# Reshaping a nanobody against a DUF1610 protein

The target is a DUF1610 domain-containing protein from Thermoprotei: MAYVPKRLFIGRCIRCGAPLYMDDEAYTCNRHDDVVVLICTGCNRKLFGKCPVCGSSLIEITSGKL

The binder starts as this nanobody: QVQLVESGGGLVQAGGSLRLSCAASERLSGYYIMGWFRQAPGKEREFVAAINWYGDGTDYADSVKGRFTISRDNNKNTISLQMNSLKPEDTAVYYCAAIDIRKLRLRDSELVHWGQGTQVTVSS

The predicted pose of the binder on its target:
């Protein structure tokens, strides 16, 4: 936890393009590796928690927590 | 299991430069961030630098900003750390690390892949 960089830019929400950082609340899909899925909190709500690529439930990335 | 192998460590005089490299045993997905940590004798392991998959997101410990540069070559499955203006305080074992951001929920030391370490010694 203390060893994870909080300011690291990790990518953009694939729906809206908003930048996401290690300490942001963000969502991902673990059903496939070939397409990187990162989703911001707002788009997660608009997608009803579903991956826009495969339709599976998104999983919260709990960076900085545990 | 992903294995990470560091190279490029050694002895250098203060003010000098070294370039560390870290190679992964297999191609990592775009969910992986990679970075460098270091541990001096009697001290806890500390963060040095990190880079995202695309290479356009980096972060550095305040103590190394402006002197160290992390880079990534996904074609060679490697990251590097260019260390300039080295100080005796930079003396440490440097470890390469990789983590899949999707596994941060499981959080424990088993989710971070660590290299064996390479010694950097900066003499005055």
């Amino acid at each position: 936890m203390a060893y994870v960089p909080k300011r690291l830019f990790i990518g953009r929400c694939i729906r809206c393009g908003a930048p996401l950082y290690m300490d942001d609340e963000a969502y991902t899909c673990n059903r496939h590796d070939d397409v990187v899925v990162l989703i911001c909190t707002g788009c997660n709500r608009k997608l009803f928690g579903k991956c826009p690529v495969c339709g599976s439930s998104l999983i919260e990335i709990t960076s900085g927590k545990l | 299991q992903v294995q990470l192998v560091e190279s490029g460590g050694g002895l250098v005089q203060a003010g000098g430069s070294l370039r560390l490299s870290c190679a992964a045993s297999e191609r990592l997905s775009g969910y992986y961030i990679m970075g460098w940590f270091r541990q001096a004798p009697g001290k806890e392991r500390e963060f040095v630098a990190a880079i995202n998959w695309y290479g356009d997101g980096t972060d550095y410990a305040d103590s190394v900003k402006g002197r160290f540069t992390i880079s990534r070559d996904n074609n060679k499955n490697t990251i590097s750390l260019q260390m300039n203006s080295l100080k005796p305080e930079d003396t440490a074992v440097y470890y390469c690390a990789a983590i899949d951001i999707r596994k941060l929920r499981l959080r424990d030391s088993e989710l971070v892949h660590w290299g064996q370490g390479t010694q950097v010694t900066v003499s005055s």

The site combines a short target strand, Ile10 and Gly11, with surrounding loops. Target Pro5, Leu8, Phe9, Ile10 and Met22 offer a hydrophobic surface to the nanobody's CDR1 and CDR2 loops, while CDR1 and CDR3 meet a more polar area around target Thr28 and Asp33.

Numbering runs sequentially along each chain, without an antibody scheme. All structures and effects on binding are computed, and none has been tested experimentally.

## Tyr31→Asp, Gly57→Ala and Arg107→Pro

What happens with one change in each binding loop? Predicted affinity is far lower. Binder Tyr31 originally lies against target Val36 and hydrogen-bonds to the backbone of Cys29 and Val37. Losing it may matter, but this design cannot be placed reliably on the target, so the cause stays open.

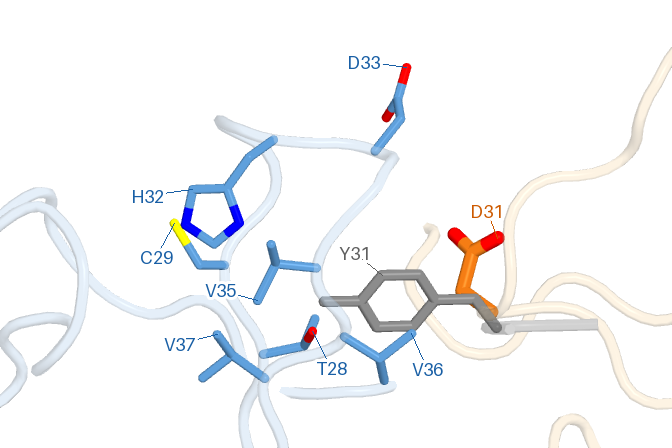
Tyr31→Asp near target Cys29, Val36 and Val37, with the old side chain gray, the new one orange and target residues blue. Throughout, dashed lines are the polar contacts of just the one model drawn; only those that persist from model to model count as bonds in the text.

## Arg102→Leu

Can leucine stand in for this CDR3 arginine? The design has lower predicted affinity. Both side chains touch target Thr28, but only arginine forms a salt bridge with target Asp33, which probably accounts for the difference.

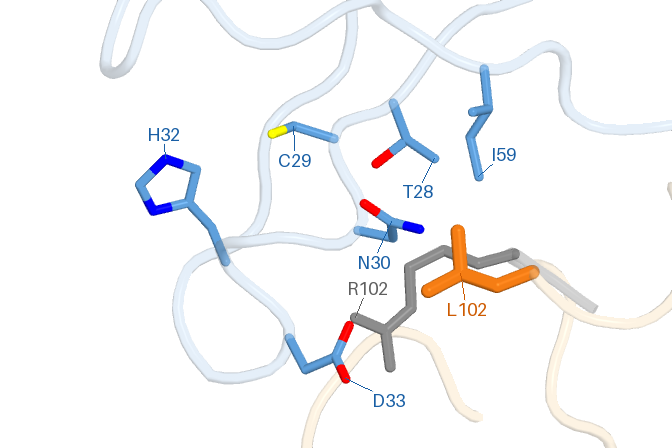
Arg102→Leu beside target Thr28 and Asp33.

## Leu104→Thr

How does a smaller, polar residue fare further along CDR3? Predicted affinity is higher, and this becomes the working design. Leucine only grazes the target, around Met22 and Ile61, and threonine just brushes target Thr62 to Gly64. The benefit may be indirect: binder Phe37 and Ile101 gain contacts with target Ala2 and Leu38, although binder Tyr31 loses its bond to Cys29.

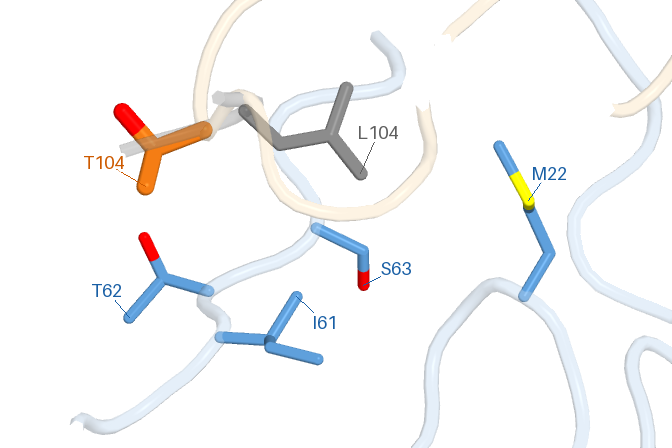
Leu104→Thr near target Met22, Ile61, Thr62 and Ser63.

## Gly57→Pro and Thr104→Leu

What if leucine returns alongside a proline in CDR2? The pair gives lower predicted affinity. Leu104 meets target Met22, but Pro57 makes no lasting contact, and binder Asn52 loses its hydrogen bond to target Phe9. Asp56 leaves Phe9 too, suggesting that rigid proline distorts CDR2.

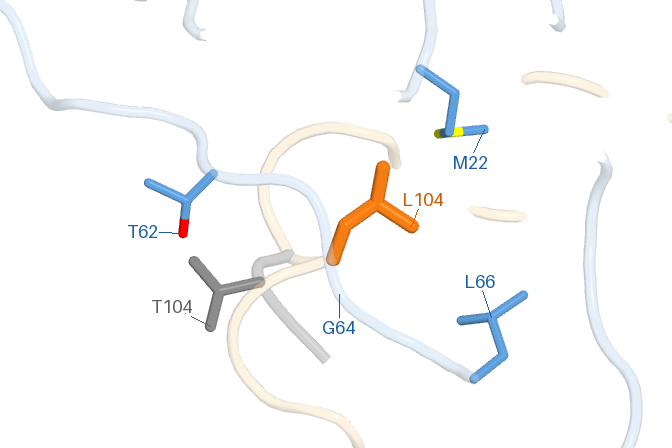
Thr104→Leu near target Met22 and Thr62.

## Tyr31→Phe, Ile33→Phe and Tyr54→Ile

Does a more hydrophobic face suit the site? Predicted affinity comes out much lower. Phe31 lacks tyrosine's hydroxyl and loses the hydrogen bonds to target Thr28 and Val37, while Ile54 gives up target Gly11. Phe33 keeps isoleucine's partners, but the binder shifts position. No single change can be blamed.

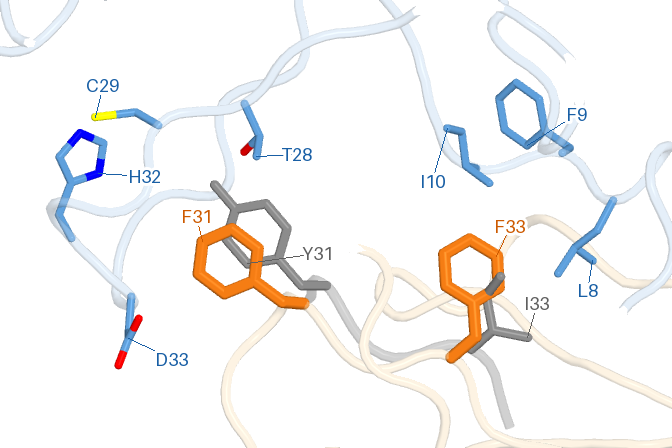
Tyr31→Phe and Ile33→Phe with target Leu8, Ile10, Thr28 and Asp33.

## Asp56→Leu and Asp59→Val

What comes of making two CDR2 acids hydrophobic? Predicted affinity is lower than the working design's. Val59 keeps target Pro5 and adds Leu8, but Leu56 loses target Phe9. Two CDR3 contacts also disappear while one forms, so the losses may outweigh the added packing.

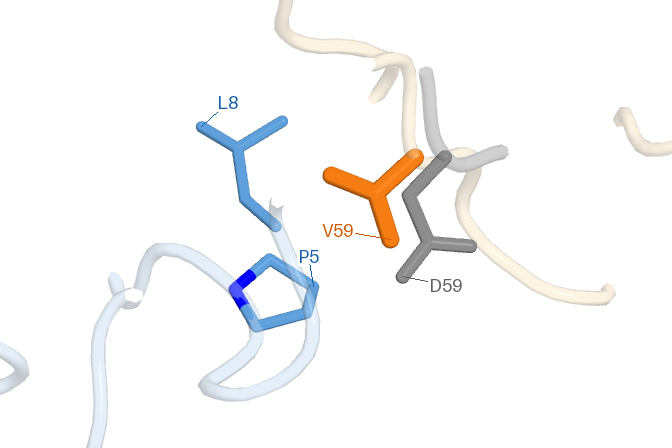
Asp59→Val beside target Pro5 and Leu8.

## Asn52→His and Asp56→Phe

Would rings suit CDR2? Together they yield lower predicted affinity. His52 preserves asparagine's packing and its bond to the backbone of target Phe9. Phe56, like leucine before it, fails to keep aspartate's contact with Phe9, a plausible source of the loss.

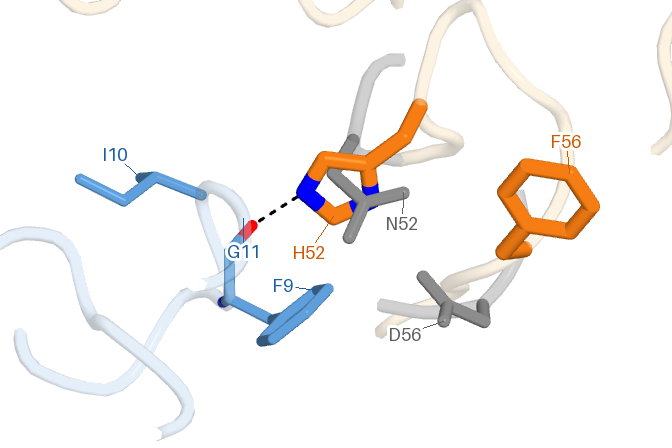
Asn52→His and Asp56→Phe near target Phe9, Ile10 and Gly11.

## Ile33→Leu

Does moving one methyl branch in CDR1 matter? It does: predicted affinity is lower. Both isomers rest against target Leu8, Ile10 and Met22, so the contacts alone do not explain the result.

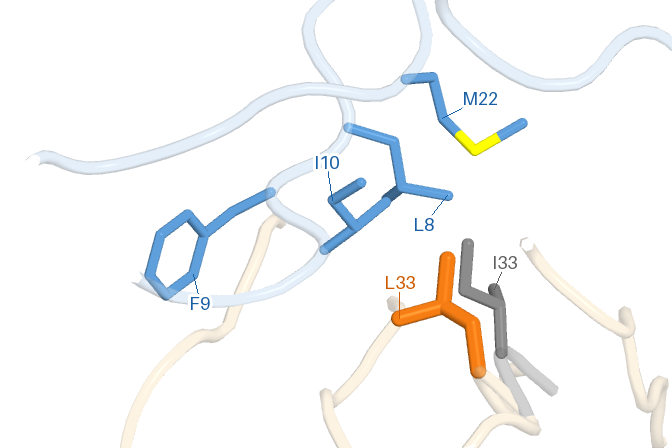
Ile33→Leu among target Leu8, Ile10 and Met22.

## Tyr31→Phe and Leu106→Trp

How does phenylalanine at 31 do with a bulky CDR3 partner? This design's predicted affinity is lower. Leu106 hardly reaches the target, and Trp106 finds no stable contact. Phe31 still touches target Val36, but the bonds to Thr28 and Val37 vanish and the binder shifts again, pointing toward the missing hydroxyl.

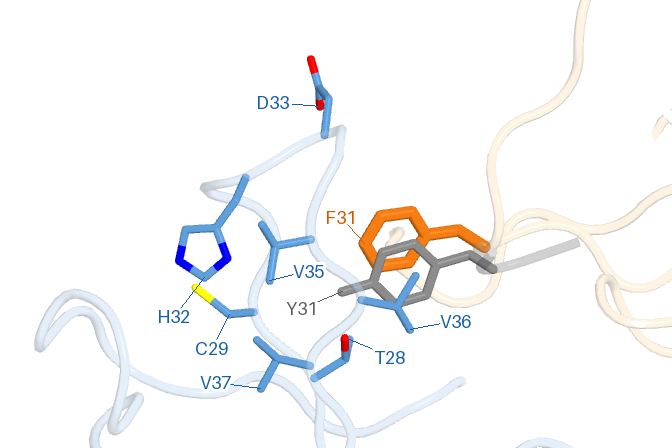
Tyr31→Phe near target Thr28, Val36 and Val37.

## Asn52→Ser and Arg105→Tyr

What about a shorter residue in CDR2 and a ring in CDR3? Predicted affinity is essentially unchanged, and neither change is kept. Ser52 touches target Phe9 without asparagine's hydrogen bond, while Tyr105 reaches target Leu66 where arginine had no regular partner. These effects may cancel.

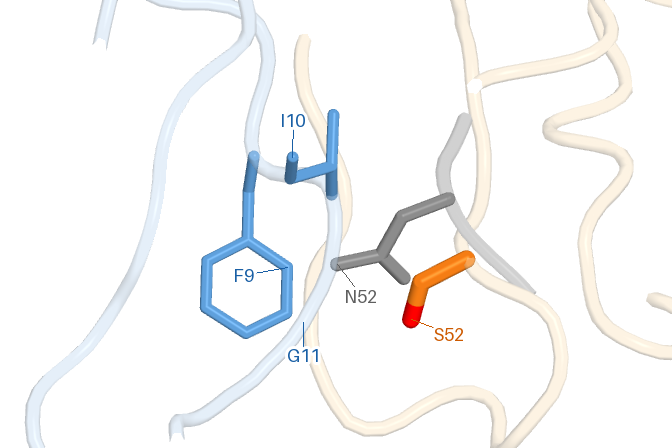
Asn52→Ser beside target Phe9 and Ile10.

## Ile33→Lys and Leu106→Val

Can position 33 take a charge while 106 shrinks? The result is lower predicted affinity. Lys33 bonds to the backbone of target Phe9 but loses Ile10 and Met22, and binder Asn52 loses its own bond to Phe9. Val106 gains target Val4 and Leu66, perhaps too little to offset a charge on a hydrophobic surface.

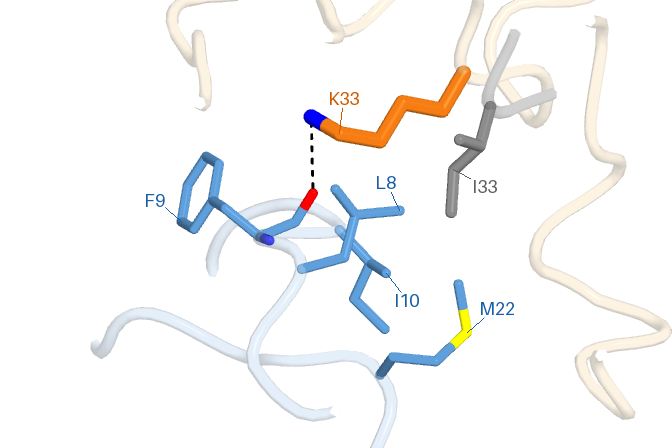
Ile33→Lys with target Leu8, Phe9, Ile10 and Met22.

## Asp59→Glu and Leu106→Thr

What do a longer acid and a small polar residue bring? Predicted affinity is higher, and both join Thr104 in the working design. With one extra methylene, Glu59 touches target Arg7 and Leu8 as well as Pro5, whereas Thr106 only skims target Leu66. The added reach is a likely explanation, though neither change is tested alone.

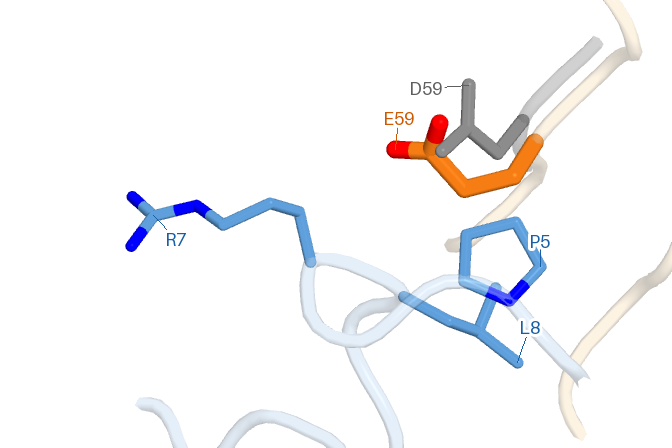
Asp59→Glu beside target Pro5, Arg7 and Leu8.

## Ile33→Tyr

Does tyrosine fit at position 33? On its own, it leaves predicted affinity lower. It touches target Val4, Leu8 and Met22, just as isoleucine now does, so the contacts offer no clear reason.

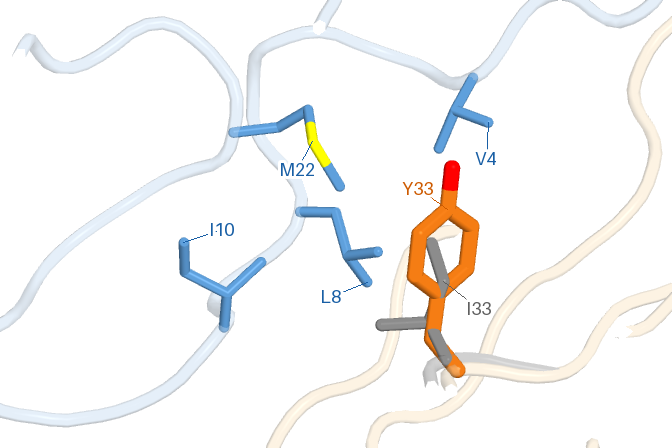
Ile33→Tyr near target Val4, Leu8 and Met22.

## Ile33→Tyr, Gly57→Ser and Arg105→Thr

And the same tyrosine with changes in the other two loops? Now predicted affinity is higher, and all three enter the working design. Where glycine made only glancing contact, Ser57 lies against target Phe9 and hydrogen-bonds to its backbone. Thr105 drops arginine's contact with target Thr62, the binder shifts, and Tyr33 meets target Pro5, Leu8 and Met22. One or both companions presumably accommodate the ring or outweigh its cost.

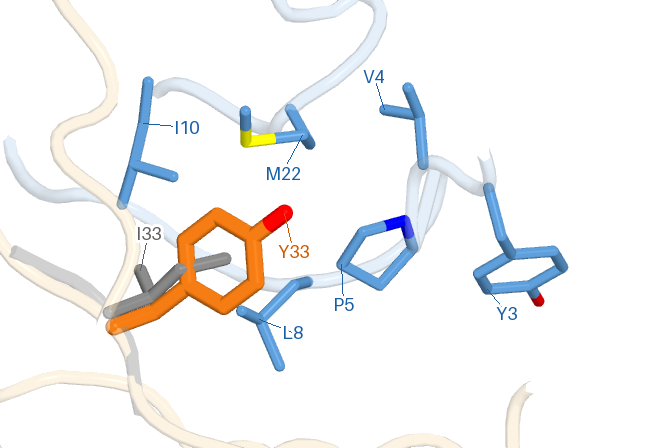
Ile33→Tyr with target Val4, Pro5, Leu8 and Met22.

## Ser29→Lys

How does a positive charge fare in this part of CDR1? Predicted affinity is far lower. Ser29 sits at the fringe of target Asp33, so a salt bridge might seem possible. However, the lysine design has no dependable modeled placement, leaving no contacts to interpret.

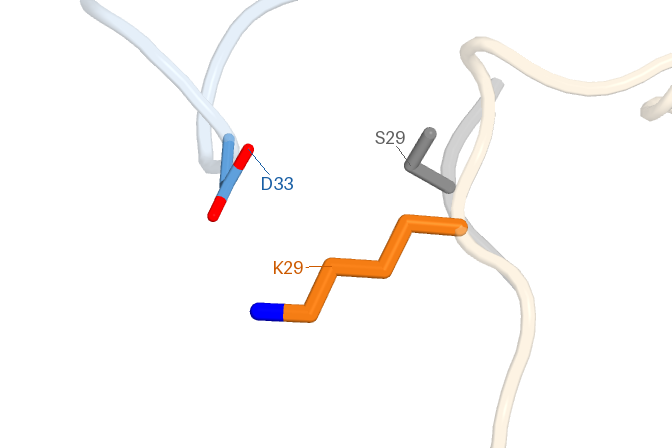
Ser29→Lys near target Asp33.

## Gly30→Phe

What if the neighboring glycine gains a ring? Much lower predicted affinity follows. Glycine scarcely meets target Val36, while phenylalanine covers Val36 and Leu38. Yet binder Tyr31 loses its bond to the backbone of target Val35, and binder Tyr54 leaves target Gly11. The bulk may displace more valuable interactions.

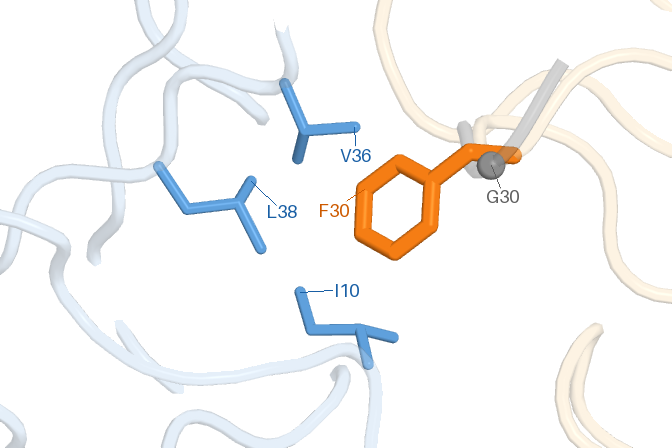
Gly30→Phe near target Ile10, Val36 and Leu38.

## The resulting nanobody

The best design carries Ile33→Tyr, Gly57→Ser, Asp59→Glu, Leu104→Thr, Arg105→Thr and Leu106→Thr. Its predicted affinity is far higher than the starting nanobody's, with moderate confidence in the modeled interface.

Its sequence is: QVQLVESGGGLVQAGGSLRLSCAASERLSGYYYMGWFRQAPGKEREFVAAINWYGDSTEYADSVKGRFTISRDNNKNTISLQMNSLKPEDTAVYYCAAIDIRKTTTRDSELVHWGQGTQVTVSS

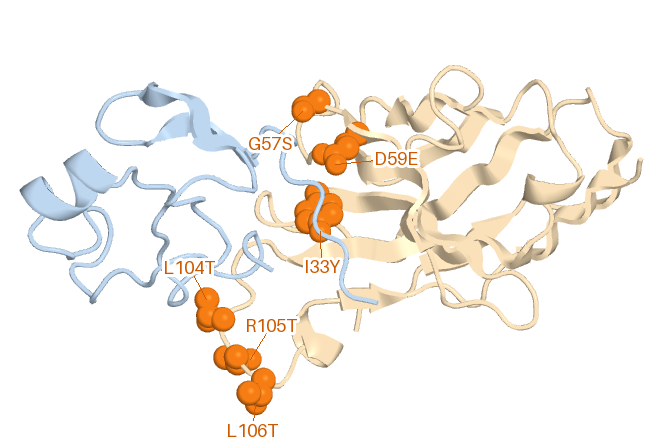
The final complex, with the target pale blue, the binder pale orange and changed side chains as orange spheres.

## What this target wants

The predictions favor hydrogen bonds to the target's backbone around a hydrophobic center. Binder Tyr31 bonds to target Val35 and Val37, Asn52 and Ser57 to target Phe9, and the long acid Glu59 to target Lys6 and Arg7. Binder Ile101 covers target Ile10 and Met22, while positive Arg102 pairs with target Asp33.

Binder position 33 favors an uncharged side chain against target Leu8 and Met22: isoleucine, or tyrosine when accompanied by Ser57 and Thr105. Small, polar threonines suit 104 to 106, though only Thr104 is shown to help alone.

The predictions argue against large residues at 29 and 30, and against removing Arg102's charge. Designs lacking Tyr31's hydroxyl, or carrying lysine at 33, a hydrophobic residue at 56 or proline at 57, also fare worse, although each of those changes comes with others.